Sequence changes in a nanobody modelled against an acyl-CoA thioesterase

The target was an acyl-CoA thioesterase from a Planctomycetota bacterium, possibly a single domain of the protein.

Target sequence: MTSIFEHAVEVRAADIDVLGHVNNVVYVQWMQNAAYAHSAALGWTLERYMELGAGWVARLHQIEYLQPAFEGDRVLVMTWVADMKKVTSTRRYRMVRFDPPLADAQGIIDPAAPERQTVLAVAHTTWAFIDYKRGTPMRIPAEMAKDFPMITDL

Starting nanobody (VHH), numbered sequentially along the chain: QVQLQESGGGLVQAGGSLRLSCAASGQTFSTYHMGWFRQAPGKEREFVALILSKDDKTYYADSVQGRFTISRDNAETTVYLQMNSLKPEDTAVYYCAAVDSDLAAMPFDFQYWGQGTQVTVSS

Structure prediction before any mutation:
């Protein structure tokens, strides 16, 4: 099971807005960083994009905010490519926080119990593949399309 | 966090030279790709030069190729931009930028940015 990429984030004080939880704009930064990290892990690094003279530009973000996040939370950004078309690709995200296991009726936490995941947000981004010099869409190279695993039914 | 501070800007006549410096502080400098960008009044910020972490491979915008040289000194945690044969169209605020080498960031979408230093090239 290697198709979903996981990007860990620790929520910092600078991420918190005046309402005491993570600013909604910060989620976009987590998504972008996760997408970049996934690309690099697949061997599509900044160096390769510079040699190619082309790369990805976000065209649309859609985010559903389900639960707030707070300073010190450990967040996991799960991301995968849902499709890859001629000049665009849809990337999806599921962002979770790790929470401690629940205690039983006697207030005892099983030390072997795994942490729980609380879904903070779900999202997708439409990415366009852009020629840097012309600033216009270009065809995604076949080699790149082969290197990015897709999950179409998730 | 990484903090970046540019210096070395100023007024220079066309054909002259300047050397910009970018001092970095914070996390491990050697794992960052470092770049220079510039913004002229009324224009969008544009890429100037990039130096990759580890192998120090460099890239330049066409408009500065052969005239500008980016370099880095990991011991001093500093990036330089040597600008030769300056032209009036090189007039801009120059920004130092950094991105973690684990990210495949686009060249114009780096994580950390300096405050900028003004370069003015008189005709």
């Amino acid at each position: 099971m290697t198709s979903i990429f996981e990007h860990a984030v620790e929520v910092r004080a600078a991420d918190i807005d005046v309402l005491g939880h993570v600013n909604n704009v910060v989620y976009v930064q987590w998504m972008q960083n996760a997408a970049y990290a996934h690309s690099a892990a697949l061997g599509w690094t900044l160096e390769r994009y510079m040699e190619l003279g082309a790369g990805w530009v976000a065209r649309l973000h859609q985010i559903e905010y389900l639960q707030p996040a707070f300073e010190g939370d450990r967040v996991l950004v799960m991301t995968w490519v849902a499709d890859m078309k001629k000049v665009t690709s849809t990337r999806r995200y599921r962002m979770v926080r790790f929470d401690p296991p629940l205690a039983d009726a006697q207030g005892i936490i099983d030390p072997a119990a795994p942490e729980r995941q609380t879904v903070l947000a779900v999202a997708h981004t439409t990415w366009a593949f852009i020629d840097y010099k012309r600033g216009t869409p270009m065809r995604i190279p076949a080699e790149m399309a082969k290197d990015f695993p897709m999950i179409t039914d998730l | 966090q990484v903090q970046l501070q540019e210096s070395g800007g100023g007024l220079v006549q066309a054909g002259g030279s300047l050397r910009l410096s970018c001092a970095a502080s914070g996390q491990t400098f050697s794992t960052y790709h470092m770049g220079w960008f510039r913004q002229a009044p009324g224009k969008e910020r544009e890429f100037v030069a990039l130096i990759l972490s580890k192998d120090d491979k460099t890239y330049y915008a066409d408009s500065v190729q052969g005239r500008f040289t980016i370099s880095r000194d990991n011991a001093e945690t500093t990036v330089y931009l040597q600008m030769n044969s300056l032209k009036p169209e090189d007039t801009a605020v120059y920004y130092c930028a950094a991105v973690d080498s684990d990210l495949a960031a686009m060249p114009f979408d780096f994580q950390y940015w300096g405050q900028g230093t003004q370069v003015t090239v008189s005709s």

All structures and changes in binding described here were predicted by computer, and none was measured experimentally.

1. A105F, made in the starting design as the first reference, was predicted to weaken binding greatly. Ala105 in CDR3 had rested against Tyr36 on a target helix, and with phenylalanine there the nanobody could not be placed reliably. The site probably had room for a methyl group but not for a ring.

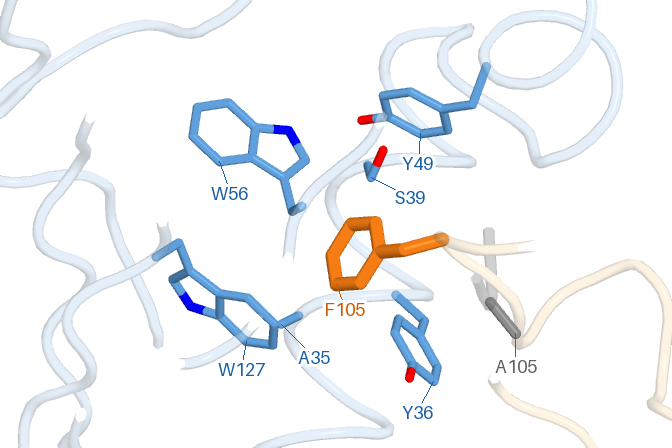
A105F is shown near target Tyr36, Tyr49 and Trp56, with the old side chain in gray, the new one in orange and target residues in blue. The close-ups each come from a single predicted structure, whose polar contacts are dashed; the text counts only contacts that most of the models share.

2. P107G scored far below the reference. Pro107 in CDR3 had lain against Tyr132 in a target loop, and the mutant had no dependable binding pose. Glycine removes both the nonpolar ring and its restraint on the backbone, and either loss could have mattered.

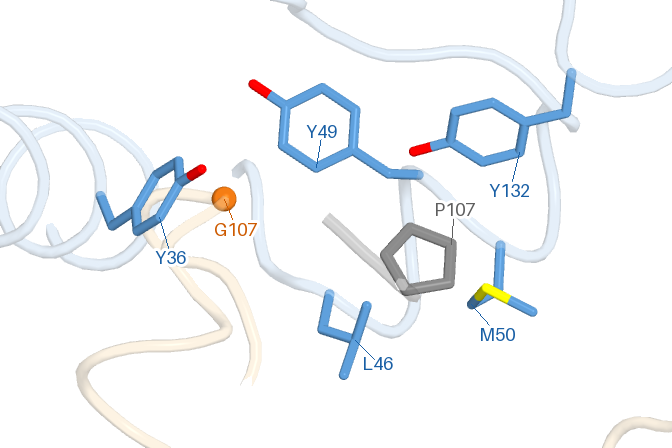
P107G is overlaid on the reference pose, with target Tyr36, Met50 and Tyr132.

3. L103Y/M106Y was predicted to be very harmful. In CDR3, Leu103 had touched target Asn33, Tyr36 and Ala37, while Met106 had reached target Tyr49, Gly55 and Trp56. The model of the mutant complex was uncertain. Stiff, bulky rings may have fitted poorly where aliphatic chains had sat, although the two effects could not be separated.

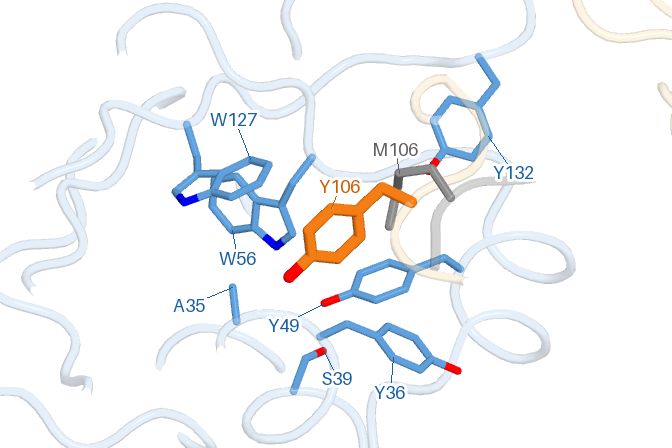
M106Y is shown with target Tyr36, Tyr49, Trp56 and Tyr132.

4. With D102S the modelled interaction got stronger, and this mutant became the reference. Both aspartate and serine at this CDR3 position only grazed target Tyr36, Ala37 and Ala40, so the contacts did not explain the gain. A small neutral residue may have been easier to accommodate than a carboxylate near this largely nonpolar surface.

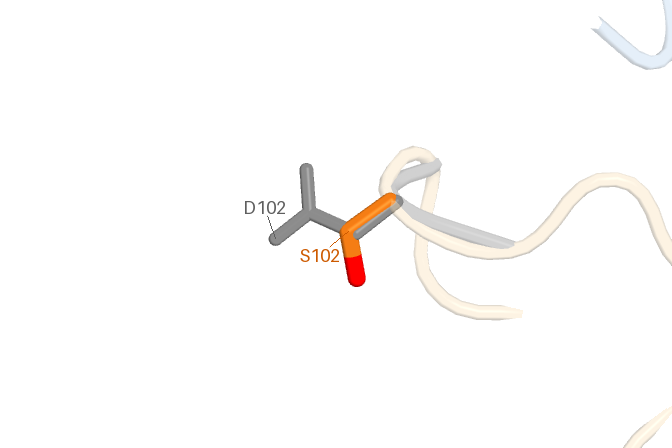
D102S is shown, with no target residue near enough to be drawn.

5. M106F was expected to hurt binding badly. The methionine had fitted against target Tyr49, Gly55 and Trp56, whereas the phenylalanine mutant found no reliable placement. Since both residues are hydrophobic, size and shape were the likelier problem: methionine can bend around its neighbours, and a ring cannot.

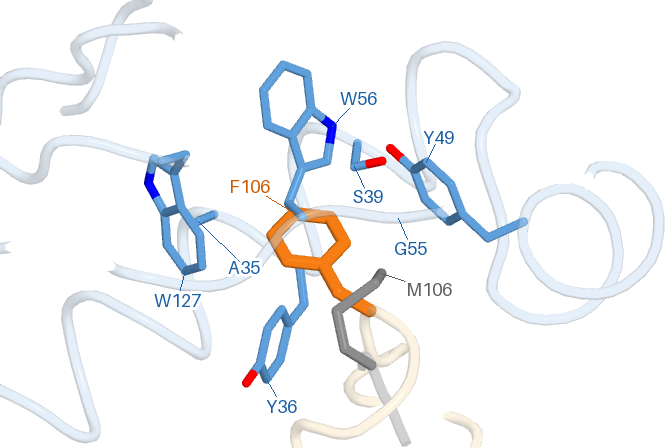
M106F is shown with target Tyr49, Gly55 and Trp56.

6. D109Y made the modelled interaction much weaker. Asp109 in CDR3 had hydrogen-bonded to target Gln32 and Tyr36. The tyrosine still touched Tyr36 but bonded to target Gln29 and Asn33 instead. Elsewhere, nanobody Met106 and Phe108 gained contacts with target Tyr36 and Tyr132, respectively, while Ala104, Met106 and Phe110 lost theirs with target Ala40, Tyr49 and Leu46. The larger residue appeared to make its new bonds at the expense of the loop's overall fit.

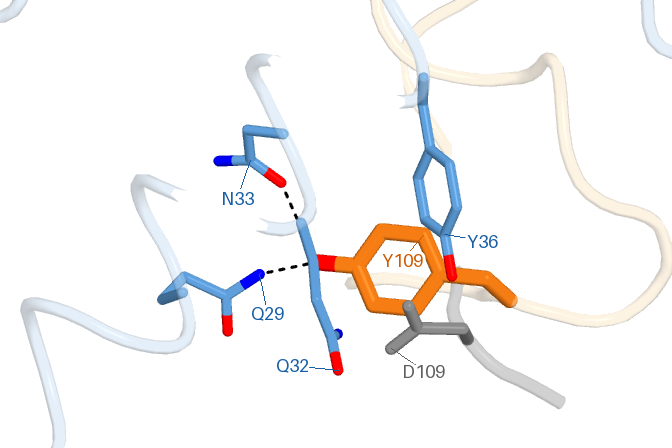
D109Y is shown with target Gln29, Gln32, Asn33 and Tyr36.

7. S102G/L103I/M106F scored far below the reference. In a shifted pose, nanobody Phe106 lay among target Ala35, Tyr36, Ser39, Tyr49, Trp56 and Trp127, and Phe47, Asp62 and Pro107 also gained contacts. However, Gly102 had no steady partner, and Ile103 only brushed the helix on which leucine had rested. Nanobody Ala104 lost its backbone hydrogen bond to target Tyr36 and its contacts with Ala40 and Thr45. A well-surrounded ring evidently did not make up for a displaced CDR3, though any of the changes could have contributed.

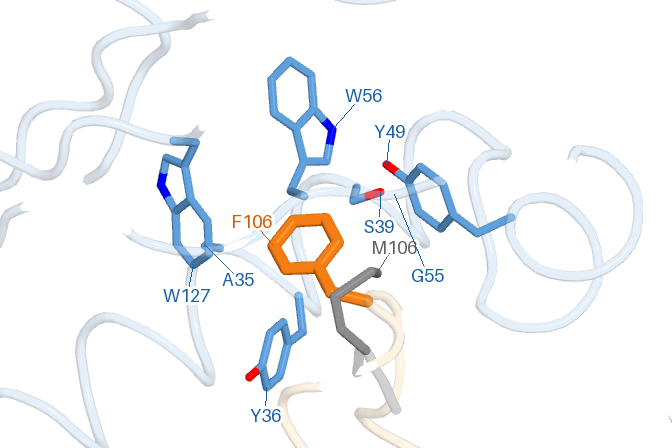
M106F is shown with target Ala35, Tyr36, Ser39, Tyr49, Trp56 and Trp127.

8. Y59N/F110V was predicted to weaken binding severely. Tyr59 in CDR2 had lain against target Met50 and Glu51 and hydrogen-bonded to the latter, and Phe110 in CDR3 had covered target Leu46. The mutant could not be positioned with confidence. Both changes replaced a ring with a shorter side chain, probably leaving this stretch of helix less well covered.

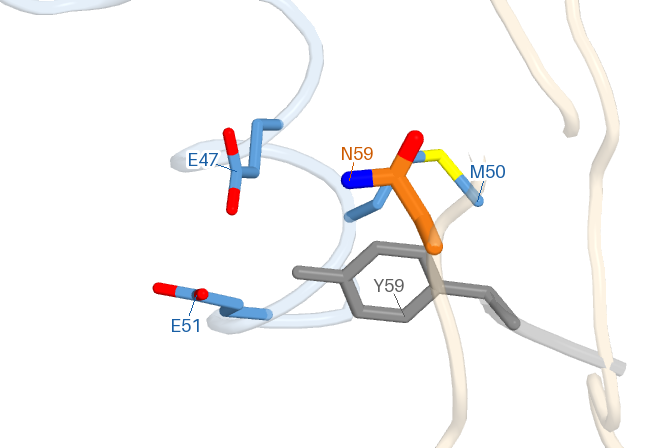
Y59N is shown with target Glu47, Met50 and Glu51.

9. D109E was predicted to be strongly harmful. The glutamate kept a hydrogen bond to target Tyr36, but lost the aspartate's bond to target Gln32 and its close fit against Tyr36. The charge was unchanged, so this result, like that for tyrosine, suggested that a longer side chain suited the position poorly.

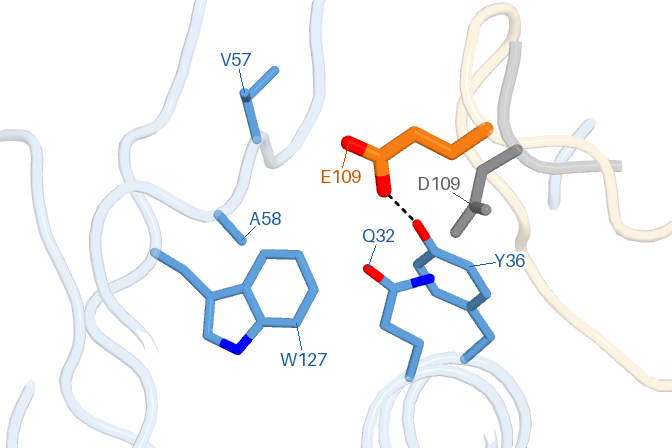
D109E is shown with target Gln32, Tyr36 and Trp127.

10. S102W was expected to hurt a great deal. The serine had made only marginal contact with target Tyr36, Ala37 and Ala40, yet tryptophan left the complex without a credible pose. The large indole may have crowded the interface or altered the shape of CDR3.

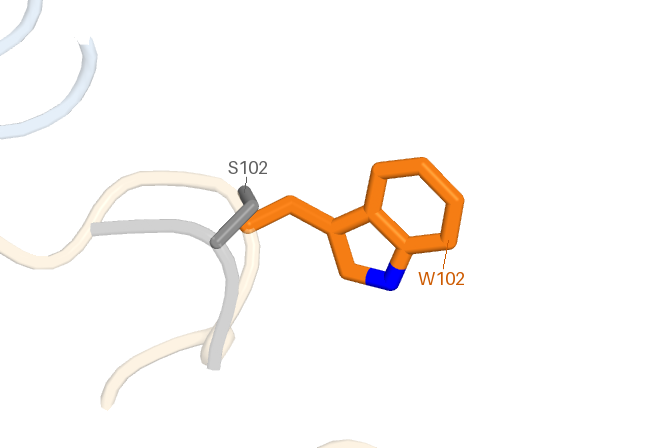
S102W is overlaid on the reference pose, with no target residue near enough to be drawn.

11. D55N/M106G was predicted to strengthen binding and became the reference. Asp55 in CDR2 had sat close to the like-charged target Glu47, and the neutral asparagine, which touched that residue lightly, presumably relieved the repulsion. Gly106 gave up the methionine's contacts with target Tyr49, Gly55 and Trp56 and only skimmed Tyr36, Leu46 and Tyr132. Neither change was tested alone, but the methionine side chain was dispensable in this combination.

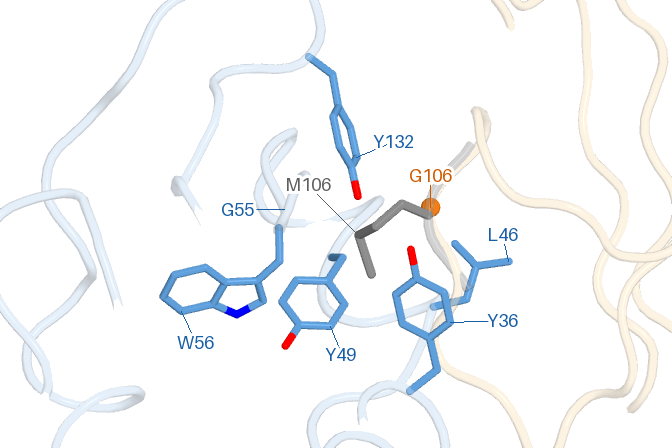
M106G is shown with target Tyr36, Tyr49, Trp56 and Tyr132.

12. Under K57Y/S102L the modelled interaction got far weaker. Lys57 in CDR2 had formed a salt bridge with target Glu51, and Ser102 had sat at the edge of the interface. No trustworthy pose emerged for the mutant. Losing the positive charge and adding bulk at position 102 were both plausible causes.

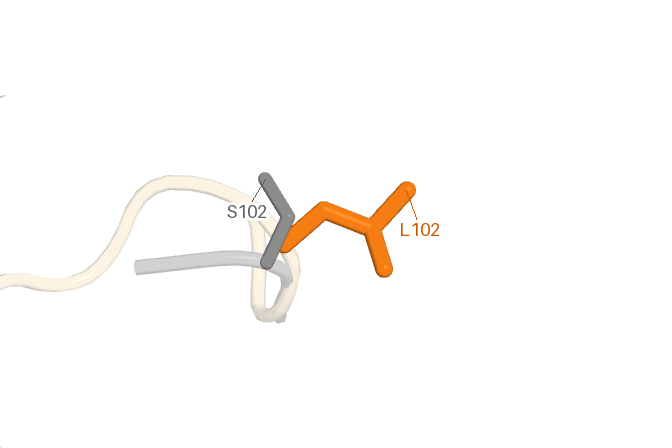
S102L is overlaid on the reference pose, with no target residue near enough to be drawn.

13. T31D/K54S/D56G was predicted to be harmless, scoring about level with the reference, and was not carried forward. Thr31 in CDR1 and Lys54 and Asp56 in CDR2 had no persistent contact with the target. Among their replacements, only Ser54 came within reach, brushing target Glu47. These positions probably tolerated the changes because they lay outside the main interface.

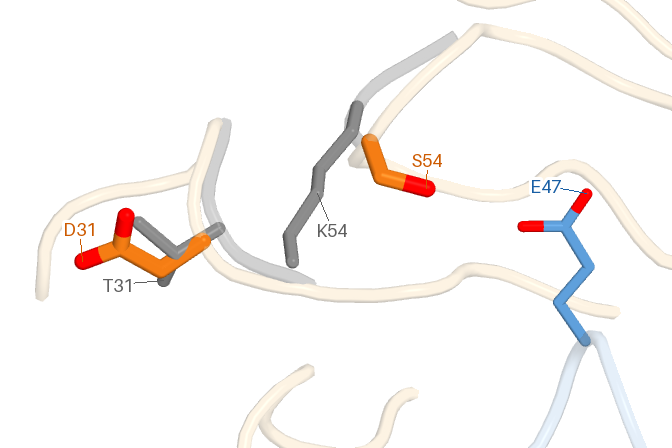
K54S and T31D are shown with target Glu47.

14. Y59N/S102W/A105Y scored far below the reference. The changes removed the tyrosine that engaged target Met50 and Glu51 and put large rings at two small CDR3 positions beside target Tyr36. The resulting pose was unreliable. S102W alone and a ring at position 105 had each been very unfavorable before, so the cost of Y59N itself remained unknown.

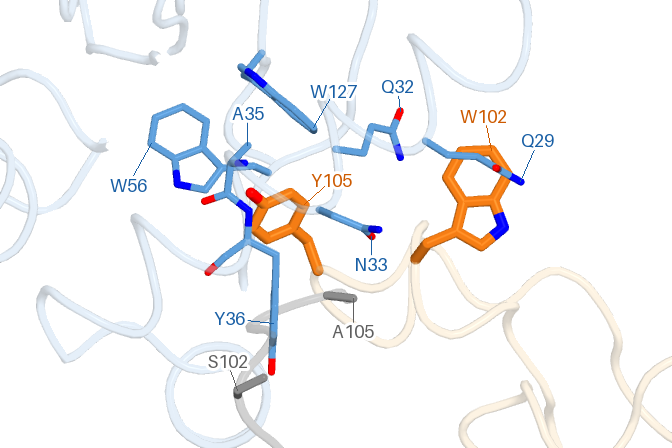
A105Y and S102W are shown with target Asn33, Tyr36, Trp56 and Trp127.

15. M34V/S53A/V99I was predicted to be helpful and became the reference. Positions 34 in CDR1 and 53 in CDR2 had no steady target contact before or after, and Ile99 in CDR3 lost the valine's faint contact with target Leu46. Nanobody Leu52 gained a contact with Leu46, while Asp109 lost its hydrogen bond and packing with target Tyr36. The benefit may have come indirectly from the way the loops were supported, and could not be assigned to a single change.

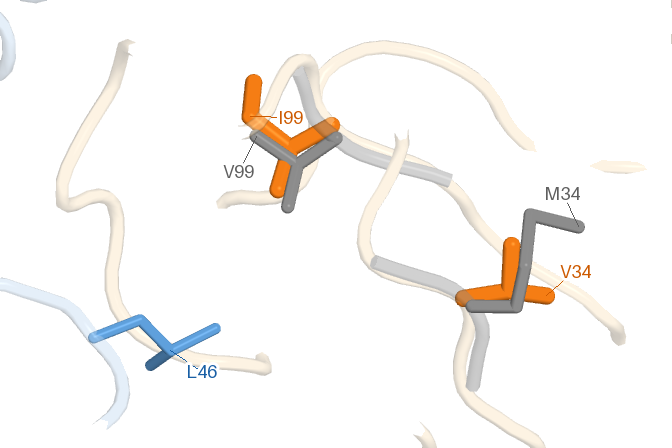
V99I and M34V are shown with target Leu46.

16. H33L/L50A/A105V was predicted to weaken binding sharply. His33 in CDR1 and Leu50 in CDR2 had both pressed against target Leu46, with Leu50 also meeting target Met50, and Ala105 had touched target Tyr36. The mutant's placement was uncertain. The changes may have opened a gap over the hydrophobic patch while crowding position 105, but their effects were not isolated.

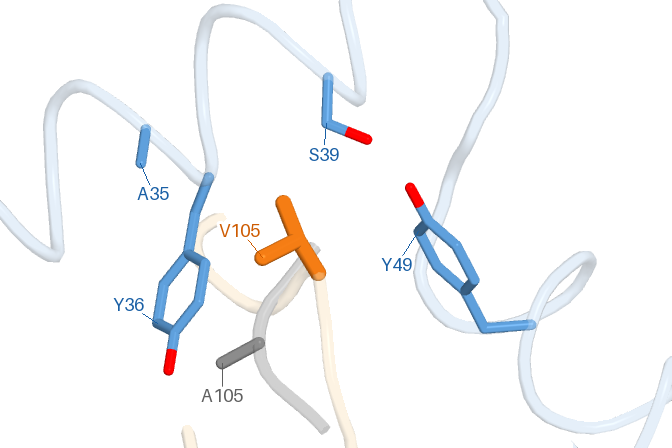
A105V is shown with target Ala35, Tyr36, Ser39 and Tyr49.

17. P107R made the modelled interaction much weaker, although arginine touched target Met50 and Tyr132 as proline had. Nanobody Gly106 and Asp109 gained hydrogen bonds to target Tyr36. However, nanobody Lys57 lost its salt bridge to target Glu47, and Leu103 and Ala105 lost contact with target Asn33 and Tyr36, respectively. Together with P107G, this suggested that proline mattered for holding the loop in shape.

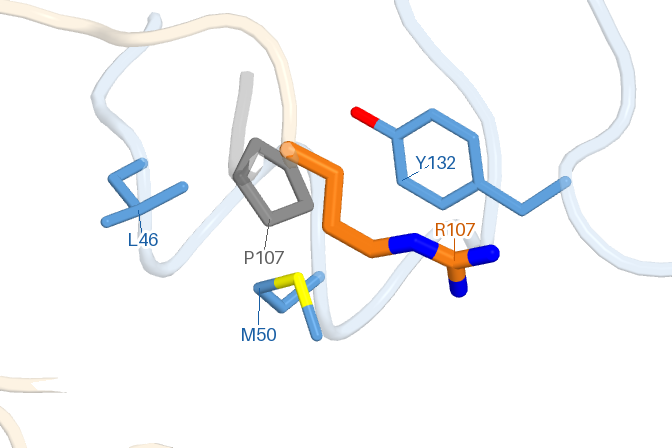
P107R is shown with target Leu46, Met50 and Tyr132.

18. K57H scored below the reference. The lysine had formed salt bridges with target Glu47 and Glu51, whereas histidine made only a hydrogen bond to Glu47. Nanobody Asp109 regained its bond to target Tyr36, but this did not compensate. Being shorter and mostly uncharged, histidine was probably a poorer partner for the acidic pair.

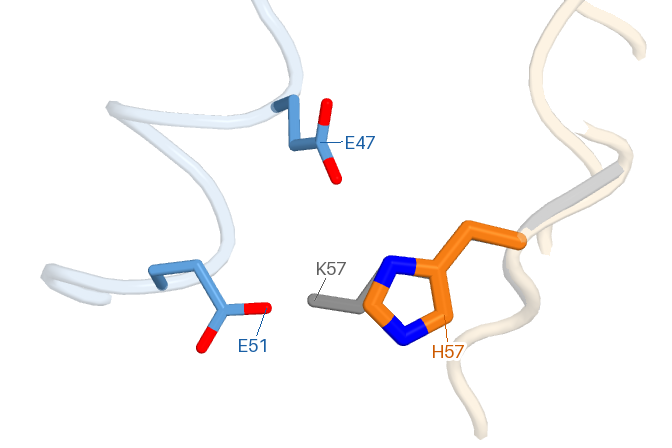
K57H is shown with target Glu47 and Glu51.

The best design overall was mutant 15, which carried M34V/S53A/D55N/V99I/D102S/M106G. It scored far above the starting design, and its interface was predicted with confidence.

Final sequence: QVQLQESGGGLVQAGGSLRLSCAASGQTFSTYHVGWFRQAPGKEREFVALILAKNDKTYYADSVQGRFTISRDNAETTVYLQMNSLKPEDTAVYYCAAIDSSLAAGPFDFQYWGQGTQVTVSS

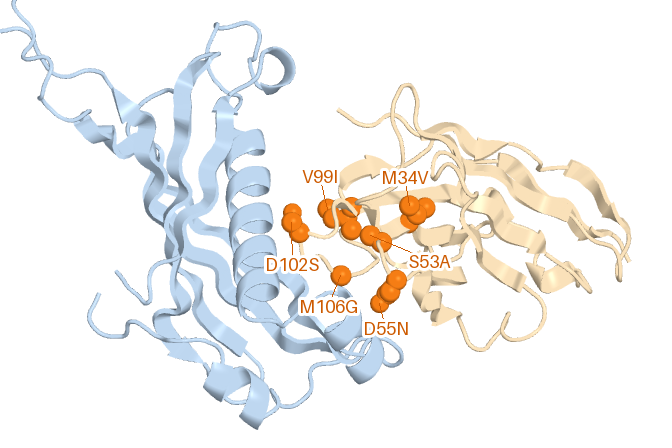
The final complex is shown with the target in pale blue, the nanobody in pale orange and the side chains that differ from the start as orange spheres.

The predictions favored a binder that covered the target's hydrophobic Leu46 and Met50 with nonpolar or aromatic side chains, here His33, Phe47, Leu50, Leu52, Tyr59 and Phe110. The adjoining target Glu47 and Glu51 were best met by a long positive side chain at 57 and neutral hydrogen-bond donors, Asn55 and Tyr59, with no acid at 55. Nanobody Asp62 added a salt bridge to target Lys133. Support for several of these residues came only from modelled contacts or combined changes.

Along the target helix bearing Asn33, Tyr36, Ala37 and Ala40, the predictions favored a compact CDR3. It had a small neutral serine at 102, leucine at 103, Ala104 bonded backbone to backbone with target Tyr36, alanine at 105, glycine at 106, and proline at 107 against target Met50 and Tyr132. Changes to avoid were aromatic rings at 102, 105 or 106, replacement of Pro107, loss of the charge at 57, and lengthening of Asp109, even though its bond to target Tyr36 was absent from the final model. New contacts were not predicted to help when they disturbed the fit of the rest of the loop.